Side-chain swaps in a minibinder against a Bartonella protein

The target is an AntA/AntB antirepressor domain-containing protein from Bartonella.

Target sequence: MNTHDTNEENEQYLISEDEVEDKTGYVQMVNAHALHKRLQLQKDFDTWFNDHVEKLGLKEGVHFVFTKKEGKRKKVCTKSEIDPDDTESHHLKIYAAKEILEAEPHRNQVVILKQILRFG

Starting binder sequence: MSFAEKYERLAERAMKKYKLSNRARLLIEYGDFKFKRGGGATLENAEEIRRYMRKLAKKSGSKDFKEFLREFEELYEEFKREELQ

Backbone model:
């Protein structure tokens, strides 16, 4: 704790990947609500998410999915099946999350980006 | 053909030809996504993708992924030469 404070204490700012079940098995994805919250934006989630979907040309089933809880698991579902209050209902492929973050050129995004997108 | 189109074909062949991890597939797919966007086929973007691919290959890359990387490196060098004319 006292040797490398910035590295170890910055783990609390990580946006972890969630495990999402689709037809092919389990896929690691980024919770879009968590990303939005981490960016501390005044724009509401729905407006923010839909703006990026439009701007980046993101497609449901390709770059993001809607999810619902089924027991311990997050399972791909249709938009009409999501609970409006569920803050885990939107999941992004990690590279889509990276592209959204790069479109938000704010002071903290470099740290968040590096920790979300560790490809190896 | 443009760099983006050449990359797309390379990526499509790799998905059929190689046995790739989920991380490798996502990274290859990310390249295609990034290069197809308007203004996305730049040396800066290609170099970023190349850097991620090299890192993945070094840390945990299969023989198949390393072969893909070799093919991508050839395409990258061709693109670089064209941009530096």
């Amino acid at each position: 704790m006292n040797t490398h404070d910035t590295n170890e204490e910055n783990e609390q700012y990580l946006i972890s990947e969630d495990e999402v079940e689709d037809k092919t098995g389990y896929v690691q994805m980024v919770n879009a609500h968590a990303l939005h919250k981490r960016l501390q934006l005044q724009k509401d989630f729905d407006t923010w998410f839909n703006d990026h979907v439009e701007k980046l040309g993101l497609k449901e089933g390709v770059h993001f999915v809607f999810t619902k809880k089924e027991g311990k698991r997050k399972k791909v579902c249709t938009k009409s099946e999501i609970d409006p209050d569920d803050t885990e209902s939107h999941h992004l492929k990690i590279y889509a999350a990276k592209e959204i973050l790069e479109a938000e050129p704010h002071r903290n995004q470099v740290v968040i980006l590096k920790q979300i997108l560790r490809f190896g | 053909m443009s760099f983006a189109e050449k990359y797309e074909r390379l990526a499509e062949r790799a998905m059929k030809k190689y046995k790739l991890s989920n991380r490798a597939r996502l990274l290859i797919e990310y390249g295609d996504f990034k290069f197809k966007r308007g203004g996305g086929a730049t040396l800066e973007n290609a170099e970023e993708i190349r850097r991620y691919m090299r890192k993945l290959a070094k840390k945990s890359g299969s023989k198949d992924f390393k072969e893909f990387l070799r093919e991508f490196e050839e395409l990258y060098e061709e693109f670089k030469r064209e941009e530096l004319q």

All structures and outcomes here come from a structural model, so they are plausible predictions that no measurement has verified.

Trial 1. Binder tyrosine 52, in helix 3, is swapped to histidine. The tyrosine rests against target Lys98 and Phe119. Predicted binding is about the same, and the starting design remains the incumbent, the best design so far. His52 touches target Leu117 instead, so a smaller ring seems able to find a comparable resting place.

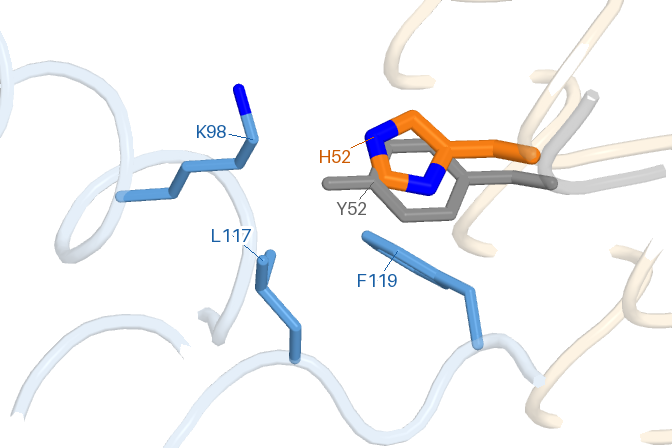
Binder tyrosine 52 to histidine near target Lys98, Leu117 and Phe119, with the old side chain gray, the new one orange and target residues blue. Each close-up shows one of several predicted models, with close polar atoms joined by dashes; the text goes by what most predictions agree on, which may be fewer bonds.

Trial 2. Two binder swaps come together: glutamate 8 to lysine in helix 1, and lysine 34 to leucine in helix 2. Glu8 makes no lasting target contact, while Lys34 forms a salt bridge with target Glu99 and lies near target Lys98. Predicted affinity is far lower, and the model cannot place the binder reliably. The lost charge pair is a suspect, though this trial cannot separate the swaps.

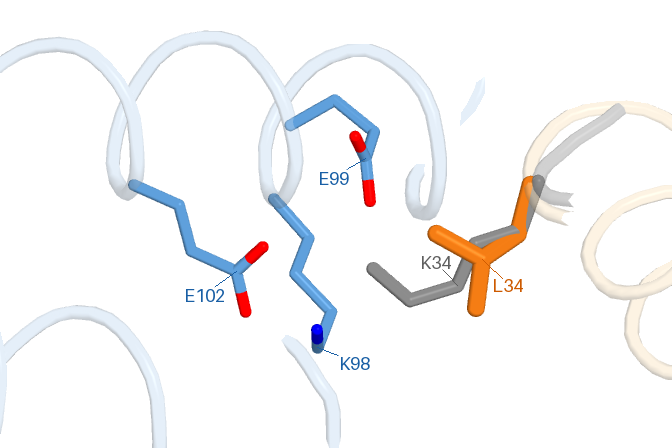
Binder lysine 34 to leucine, overlaid on the incumbent's pose, near target Lys98, Glu99 and Glu102.

Trial 3. The binder's lysine 34 to leucine is paired with tyrosine 52 to glutamine. The old residues supply the bridge to target Glu99 and packing against target Lys98 and Phe119. The modelled interaction gets much weaker. No dependable arrangement emerges, and the loss of either the charge or the ring could be responsible.

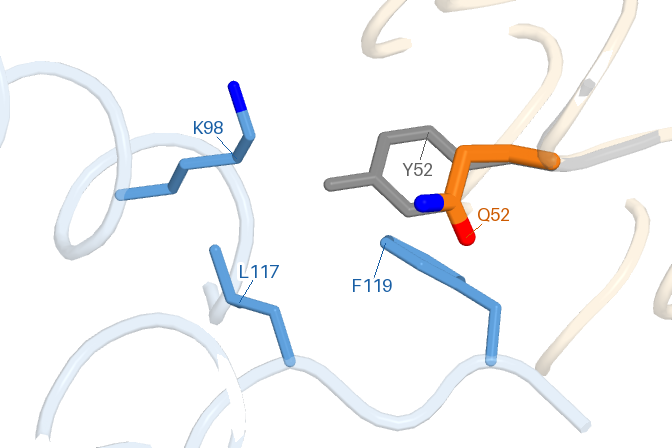
Binder tyrosine 52 to glutamine, overlaid on the incumbent's pose, near target Lys98, Leu117 and Phe119.

Trial 4. Binder lysine 34 to leucine is tried alone, replacing the partner of target Glu99. The swap is predicted to diminish binding sharply, again leaving the placement uncertain. It is therefore sufficient to account for the previous two results. Leucine cannot pair with a carboxylate, and that attraction probably outweighs any repulsion between binder Lys34 and target Lys98.

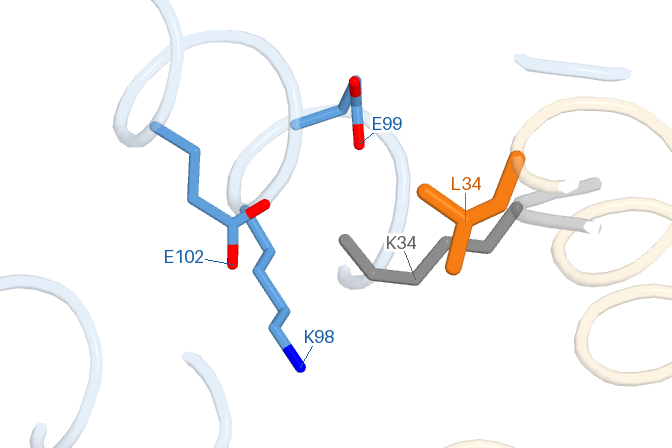
Binder lysine 34 to leucine near target Lys98, Glu99 and Glu102.

Trial 5. In the loop after helix 2, binder arginine 37, which only grazes target Leu56, is swapped to lysine. Predicted affinity is essentially unchanged, so the incumbent stays. Lys37 does gain a salt bridge with target Glu99. Since binder Lys34 already pairs with that glutamate, another partner may add little.

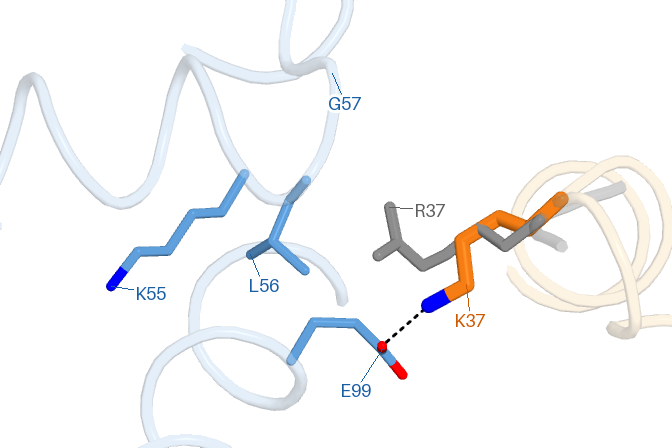
Binder arginine 37 to lysine near target Leu56 and Glu99.

Trial 6. Binder helix 2 receives leucine 27 to valine and phenylalanine 33 to tryptophan. Leu27 leans on target Phe119, and Phe33 nestles among target Leu58, His63, Tyr95 and Glu99. Predicted binding is far weaker, with no trustworthy model of the complex. Tryptophan may crowd its site, or the shorter valine may fall short of its partner.

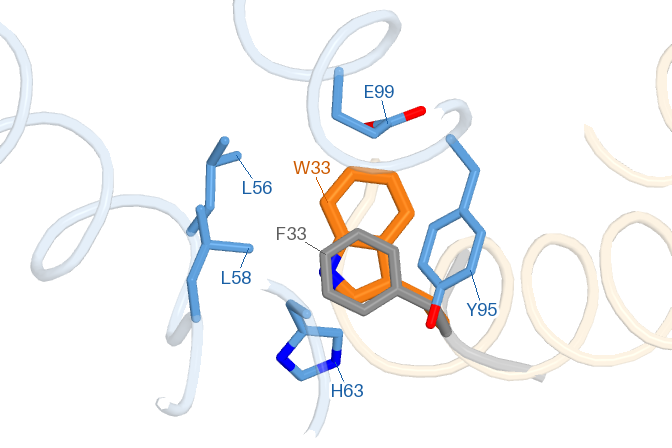
Binder phenylalanine 33 to tryptophan, overlaid on the incumbent's pose, near target Leu58, His63, Tyr95 and Glu99.

Trial 7. The binder swaps are phenylalanine 33 to lysine and tyrosine 52 to leucine. The first ring sits between target Leu58, His63, Tyr95 and Glu99, and the second against target Lys98 and Phe119. The pair is predicted to diminish binding greatly, and the binder finds no settled position. Even with target Glu99 nearby, a flexible, charged lysine is probably a poor substitute for a packed ring, although Leu52 may share the blame.

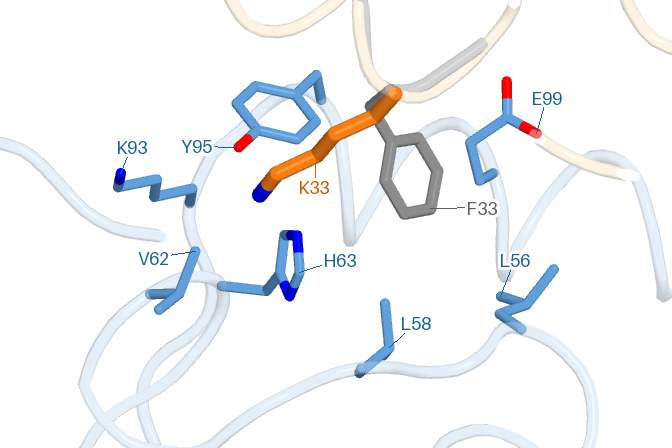
Binder phenylalanine 33 to lysine, overlaid on the incumbent's pose, near target Leu58, His63, Tyr95 and Glu99.

Trial 8. Binder tyrosine 52 to glutamate replaces the ring beside target Lys98 and Phe119 with an acid. The modelled interaction gets far weaker, and its geometry becomes uncertain. A charge pair with target Lys98 might seem attractive, but the comparison with histidine suggests that this partly hydrophobic patch accepts a modest ring more readily than a carboxylate.

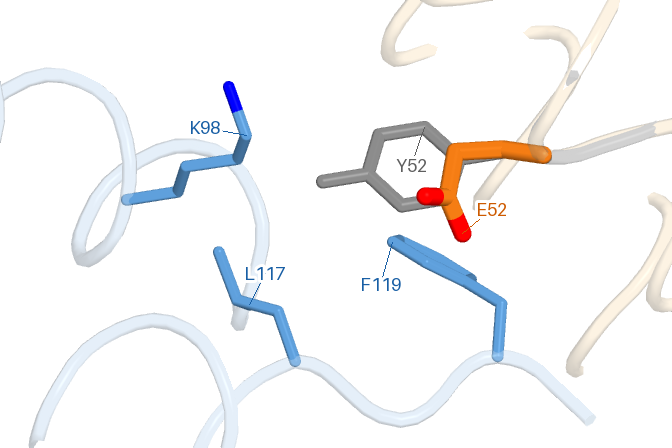
Binder tyrosine 52 to glutamate, overlaid on the incumbent's pose, near target Lys98, Leu117 and Phe119.

Trial 9. The binder takes arginine 23 to histidine, glutamate 29 to valine, leucine 56 to isoleucine and lysine 59 to asparagine. Arg23 pairs with target Glu17, and Glu29 pairs with target Lys93 while hydrogen-bonding to target Tyr95. Leu56 touches target Phe119, and Lys59 bonds to the backbone of target Gly120. Predicted affinity is much lower, without a reliable placement. Valine cannot reproduce the polar contacts of Glu29, which is one possible cause among several.

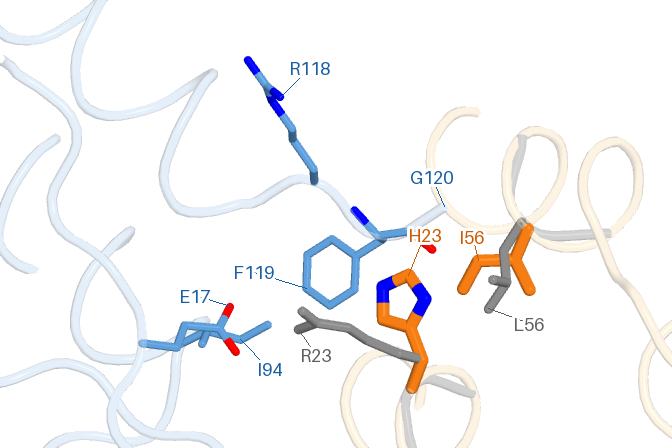
Binder arginine 23 to histidine and leucine 56 to isoleucine, overlaid on the incumbent's pose, near target Glu17, Arg118 and Phe119.

Trial 10. Binder glutamate 29 to tyrosine accompanies phenylalanine 33 to glutamine. Both old residues lie against target Tyr95, with Glu29 also bridging to target Lys93 and Phe33 reaching target Leu58, His63 and Glu99. Predicted binding is much weaker, and the model is unsure where the binder sits. A new ring one helical turn away apparently cannot make up for the combined loss of the acid and the original ring.

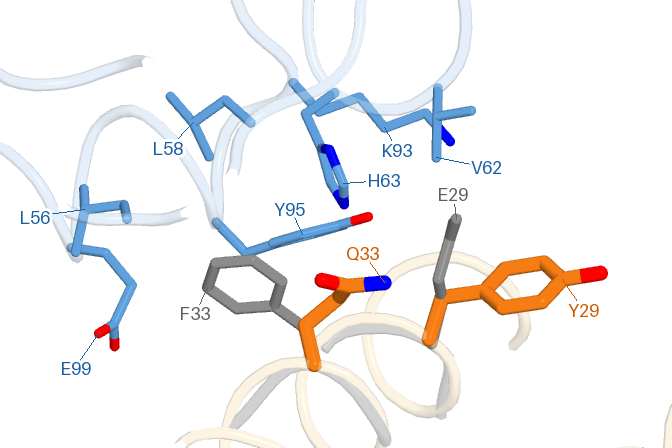
Binder glutamate 29 to tyrosine and phenylalanine 33 to glutamine, overlaid on the incumbent's pose, near target His63, Lys93 and Tyr95.

Trial 11. Binder arginine 37 to lysine returns, with lysine 59 to arginine in helix 3. Arg37 skims target Leu56, while Lys59 touches target Gly120 and bonds to its backbone. Predicted affinity is higher, and both swaps enter the new incumbent. Lys37 bridges to target Glu99. Arg59 stays against Gly120 but loses the hydrogen bond and approaches the like-charged target Arg118. Because Lys37 alone made no difference, the gain presumably involves Arg59 or the combination, though the contacts do not explain it.

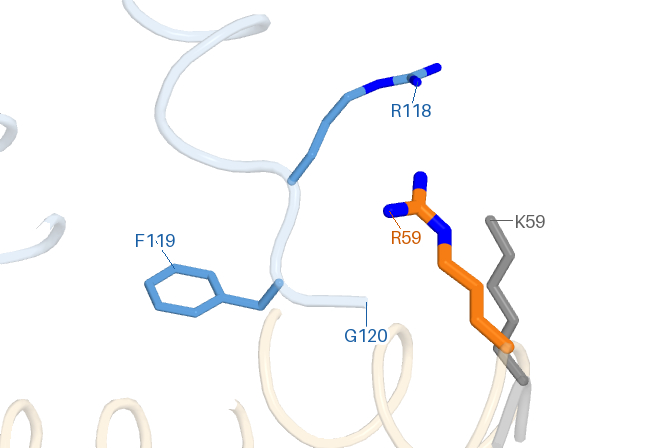
Binder lysine 59 to arginine near target Arg118, Phe119 and Gly120.

Trial 12. Binder helix 3 gets tyrosine 52 to tryptophan and arginine 59 to glutamine. In the incumbent, Tyr52 meets target Lys98, Leu117 and Phe119, and Arg59 lies against target Gly120, near Arg118. The modelled interaction gets considerably weaker. Trp52 keeps only Leu117, and Gln59 just brushes target Phe119 and Gly120. Histidine made the same lone contact harmlessly, so tryptophan's bulk may matter, but the swaps are not separated.

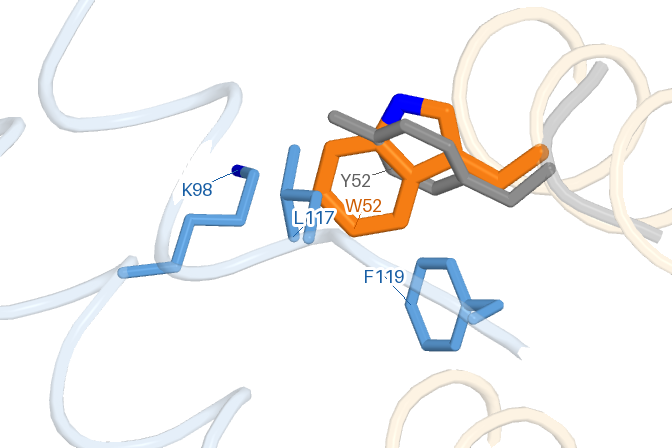
Binder tyrosine 52 to tryptophan near target Lys98, Leu117 and Phe119.

Trial 13. Binder leucine 26, which lies in helix 2 against target Lys93 and Tyr95, is swapped to glutamine. This is predicted to boost binding, and the variant becomes the incumbent. Gln26 hydrogen-bonds to the backbone of target Gln28 and Ile94 while resting against Lys93 and Ile94. Binder Asn22 also gains contact with target Val27 and a bond to the Gln28 backbone. An amide can donate and accept hydrogen bonds, so it likely satisfies backbone groups that leucine could not.

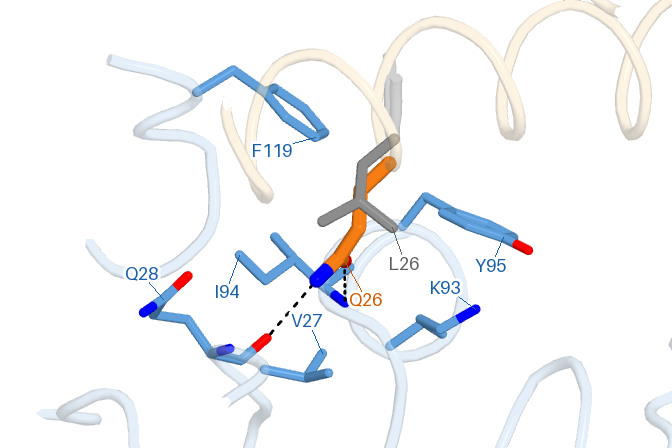
Binder leucine 26 to glutamine near target Val27, Gln28, Lys93, Ile94 and Tyr95.

Trial 14. Binder tyrosine 30 is swapped to leucine. This helix 2 tyrosine lies across target Tyr95, Lys98 and Glu99 and hydrogen-bonds to the latter two. Predicted binding is far weaker. Leu30 still touches Tyr95 and Lys98 but makes no hydrogen bonds. Binder Glu29 also loses its bond to target Tyr95, and binder Phe33 its contact with target Leu58. The tyrosine's ring and hydroxyl probably help seat this whole stretch of helix.

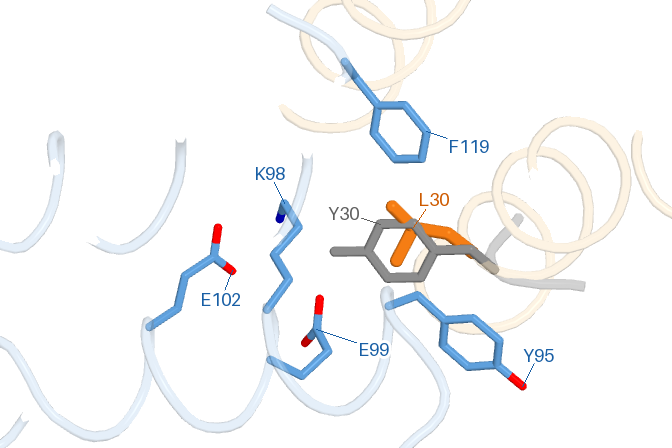
Binder tyrosine 30 to leucine near target Tyr95, Lys98 and Glu99.

Trial 15. The binder swaps are asparagine 22 to glycine, glutamine 26 to asparagine, arginine 59 to lysine and lysine 66 to glutamate. Asn22 and Gln26 bond to the target backbone at Gln28, and Gln26 also at Ile94. Arg59 touches target Gly120, while Lys66, in helix 4, has no regular partner. Predicted affinity is far lower. Gly22 and Glu66 make no lasting contact, Lys59 stays against Gly120, and Asn26 only skims target Val27, Lys93 and Tyr95. Removing one amide and shortening the other plausibly puts the target backbone out of reach.

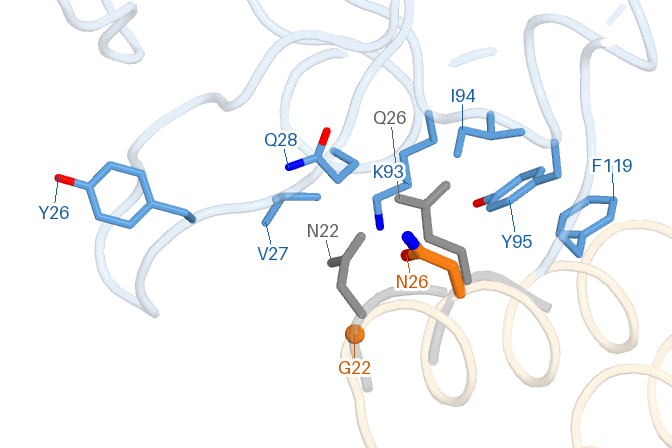
Binder asparagine 22 to glycine and glutamine 26 to asparagine near target Val27, Gln28, Lys93 and Ile94.

Trial 16. The binder takes arginine 23 to isoleucine, glutamate 48 to glutamine, leucine 56 to phenylalanine and arginine 59 to glutamine. Arg23 pairs with target Glu17 and Glu48 with target Lys98, but each also faces a like charge, target Arg118 and Glu102 respectively. Leu56 now only brushes target Phe119 and Gly120, and Arg59 touches Gly120 near Arg118. The modelled interaction gets stronger, and all four swaps pass into the incumbent. Ile23 settles against target Gln28, Arg118 and Phe119, Gln48 grazes target Glu102, and Phe56 and Gln59 have no lasting contact. Binder Gln26 gains contact with target Tyr95, while binder Tyr30 loses its bond to target Lys98. New packing and reduced repulsion may outweigh the lost salt bridges, but no single swap can be credited.

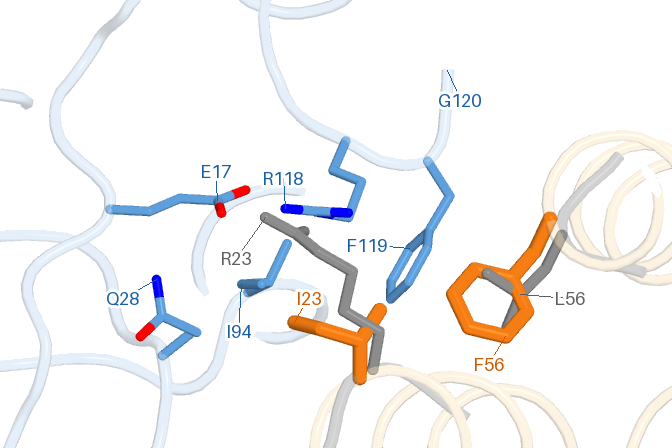
Binder arginine 23 to isoleucine and leucine 56 to phenylalanine near target Glu17, Gln28, Arg118 and Phe119.

Trial 17. The binder receives glutamine 26 to methionine, tyrosine 30 to alanine, phenylalanine 33 to isoleucine and lysine 55 to arginine. Gln26 bonds to the backbone of target Gln28 and Ile94, Tyr30 and Phe33 cover target Tyr95 and Glu99, and Lys55 skims target Phe119 and Gly120. The set is predicted to diminish binding severely, leaving no credible placement. Stripping out the amide and both rings probably removes much of the interface's core.

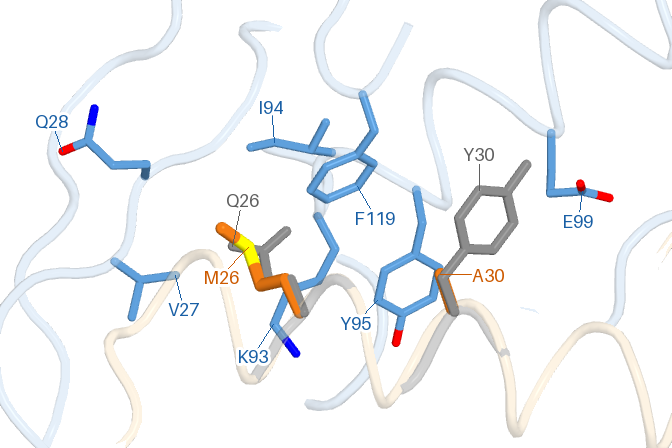
Binder glutamine 26 to methionine and tyrosine 30 to alanine, overlaid on the incumbent's pose, near target Gln28, Ile94, Tyr95 and Glu99.

Trial 18. Binder glutamine 26 to tryptophan joins lysine 34 to tyrosine. Gln26 holds the backbone of target Gln28 and Ile94, and Lys34 now bridges to both target Glu99 and Glu102. Predicted binding is much weaker, and the model cannot settle on a complex. Large rings likely suit these polar sites poorly, though either swap could be the main cause.

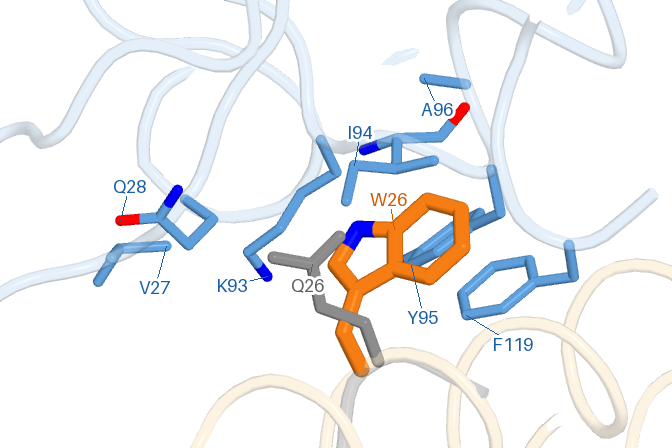
Binder glutamine 26 to tryptophan, overlaid on the incumbent's pose, near target Gln28, Lys93, Ile94 and Tyr95.

Trial 19. The binder swaps are isoleucine 23 to threonine, phenylalanine 33 to tyrosine, lysine 34 to glutamate and glutamine 48 to valine. Ile23 meets target Gln28, Arg118 and Phe119, and Phe33 occupies the site by target Leu58 and His63. Lys34 pairs with target Glu99 and Glu102, and Gln48 grazes the latter. Predicted affinity is far lower, with the binder's position unresolved. An acid at position 34 should repel both glutamates, although the other swaps may contribute.

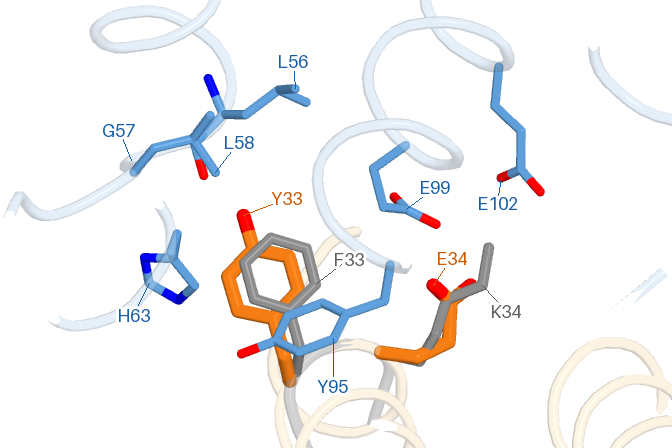
Binder phenylalanine 33 to tyrosine and lysine 34 to glutamate, overlaid on the incumbent's pose, near target Leu58, His63, Glu99 and Glu102.

The best design is the incumbent from trial 16, whose predicted binding is far stronger than the start's and whose interface is modelled with confidence. It carries Ile23, Gln26, Lys37, Gln48, Phe56 and Gln59.

Final binder sequence: MSFAEKYERLAERAMKKYKLSNIARQLIEYGDFKFKKGGGATLENAEQIRRYMRKFAKQSGSKDFKEFLREFEELYEEFKREELQ

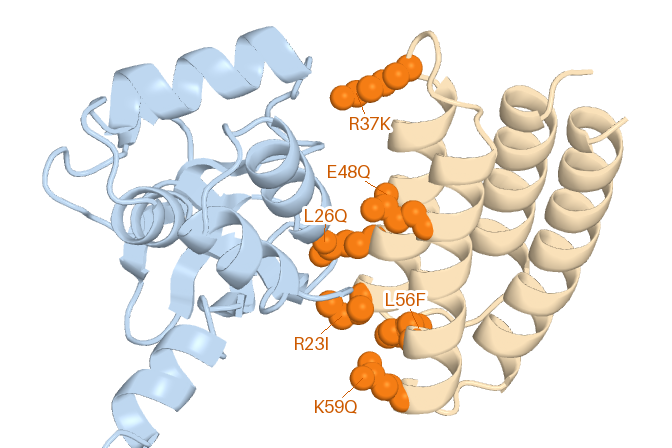
The final complex, with the target pale blue, the binder pale orange and side chains that differ from the start as orange spheres.

The predictions favor an interface carried mainly by binder helix 2. At one end, they favor amides at binder positions 22 and 26 that reach the backbone of target Gln28 and, from position 26, Ile94. Beside these, hydrophobic binder Ile23 and Leu27 cover target Phe119. In the middle, binder Tyr30 offers a ring and hydroxyl to target Tyr95 and Glu99, while binder Phe33 fits against target Leu58 and His63. Charges complete the match: binder Glu29 faces target Lys93, and binder Lys34 faces target Glu99 and Glu102, with binder Lys37 in a lesser role. From helix 3, position 52 appears to suit tyrosine or histidine, whereas positions 48, 56 and 59 end up making little contact.

The clearest things to avoid, each tested alone, are leucine at binder position 30 or 34 and glutamate at 52. Every variant that replaces binder Gln26, Glu29 or Phe33 also has much weaker predicted binding, but always alongside other swaps, so the case for preserving those residues is less direct.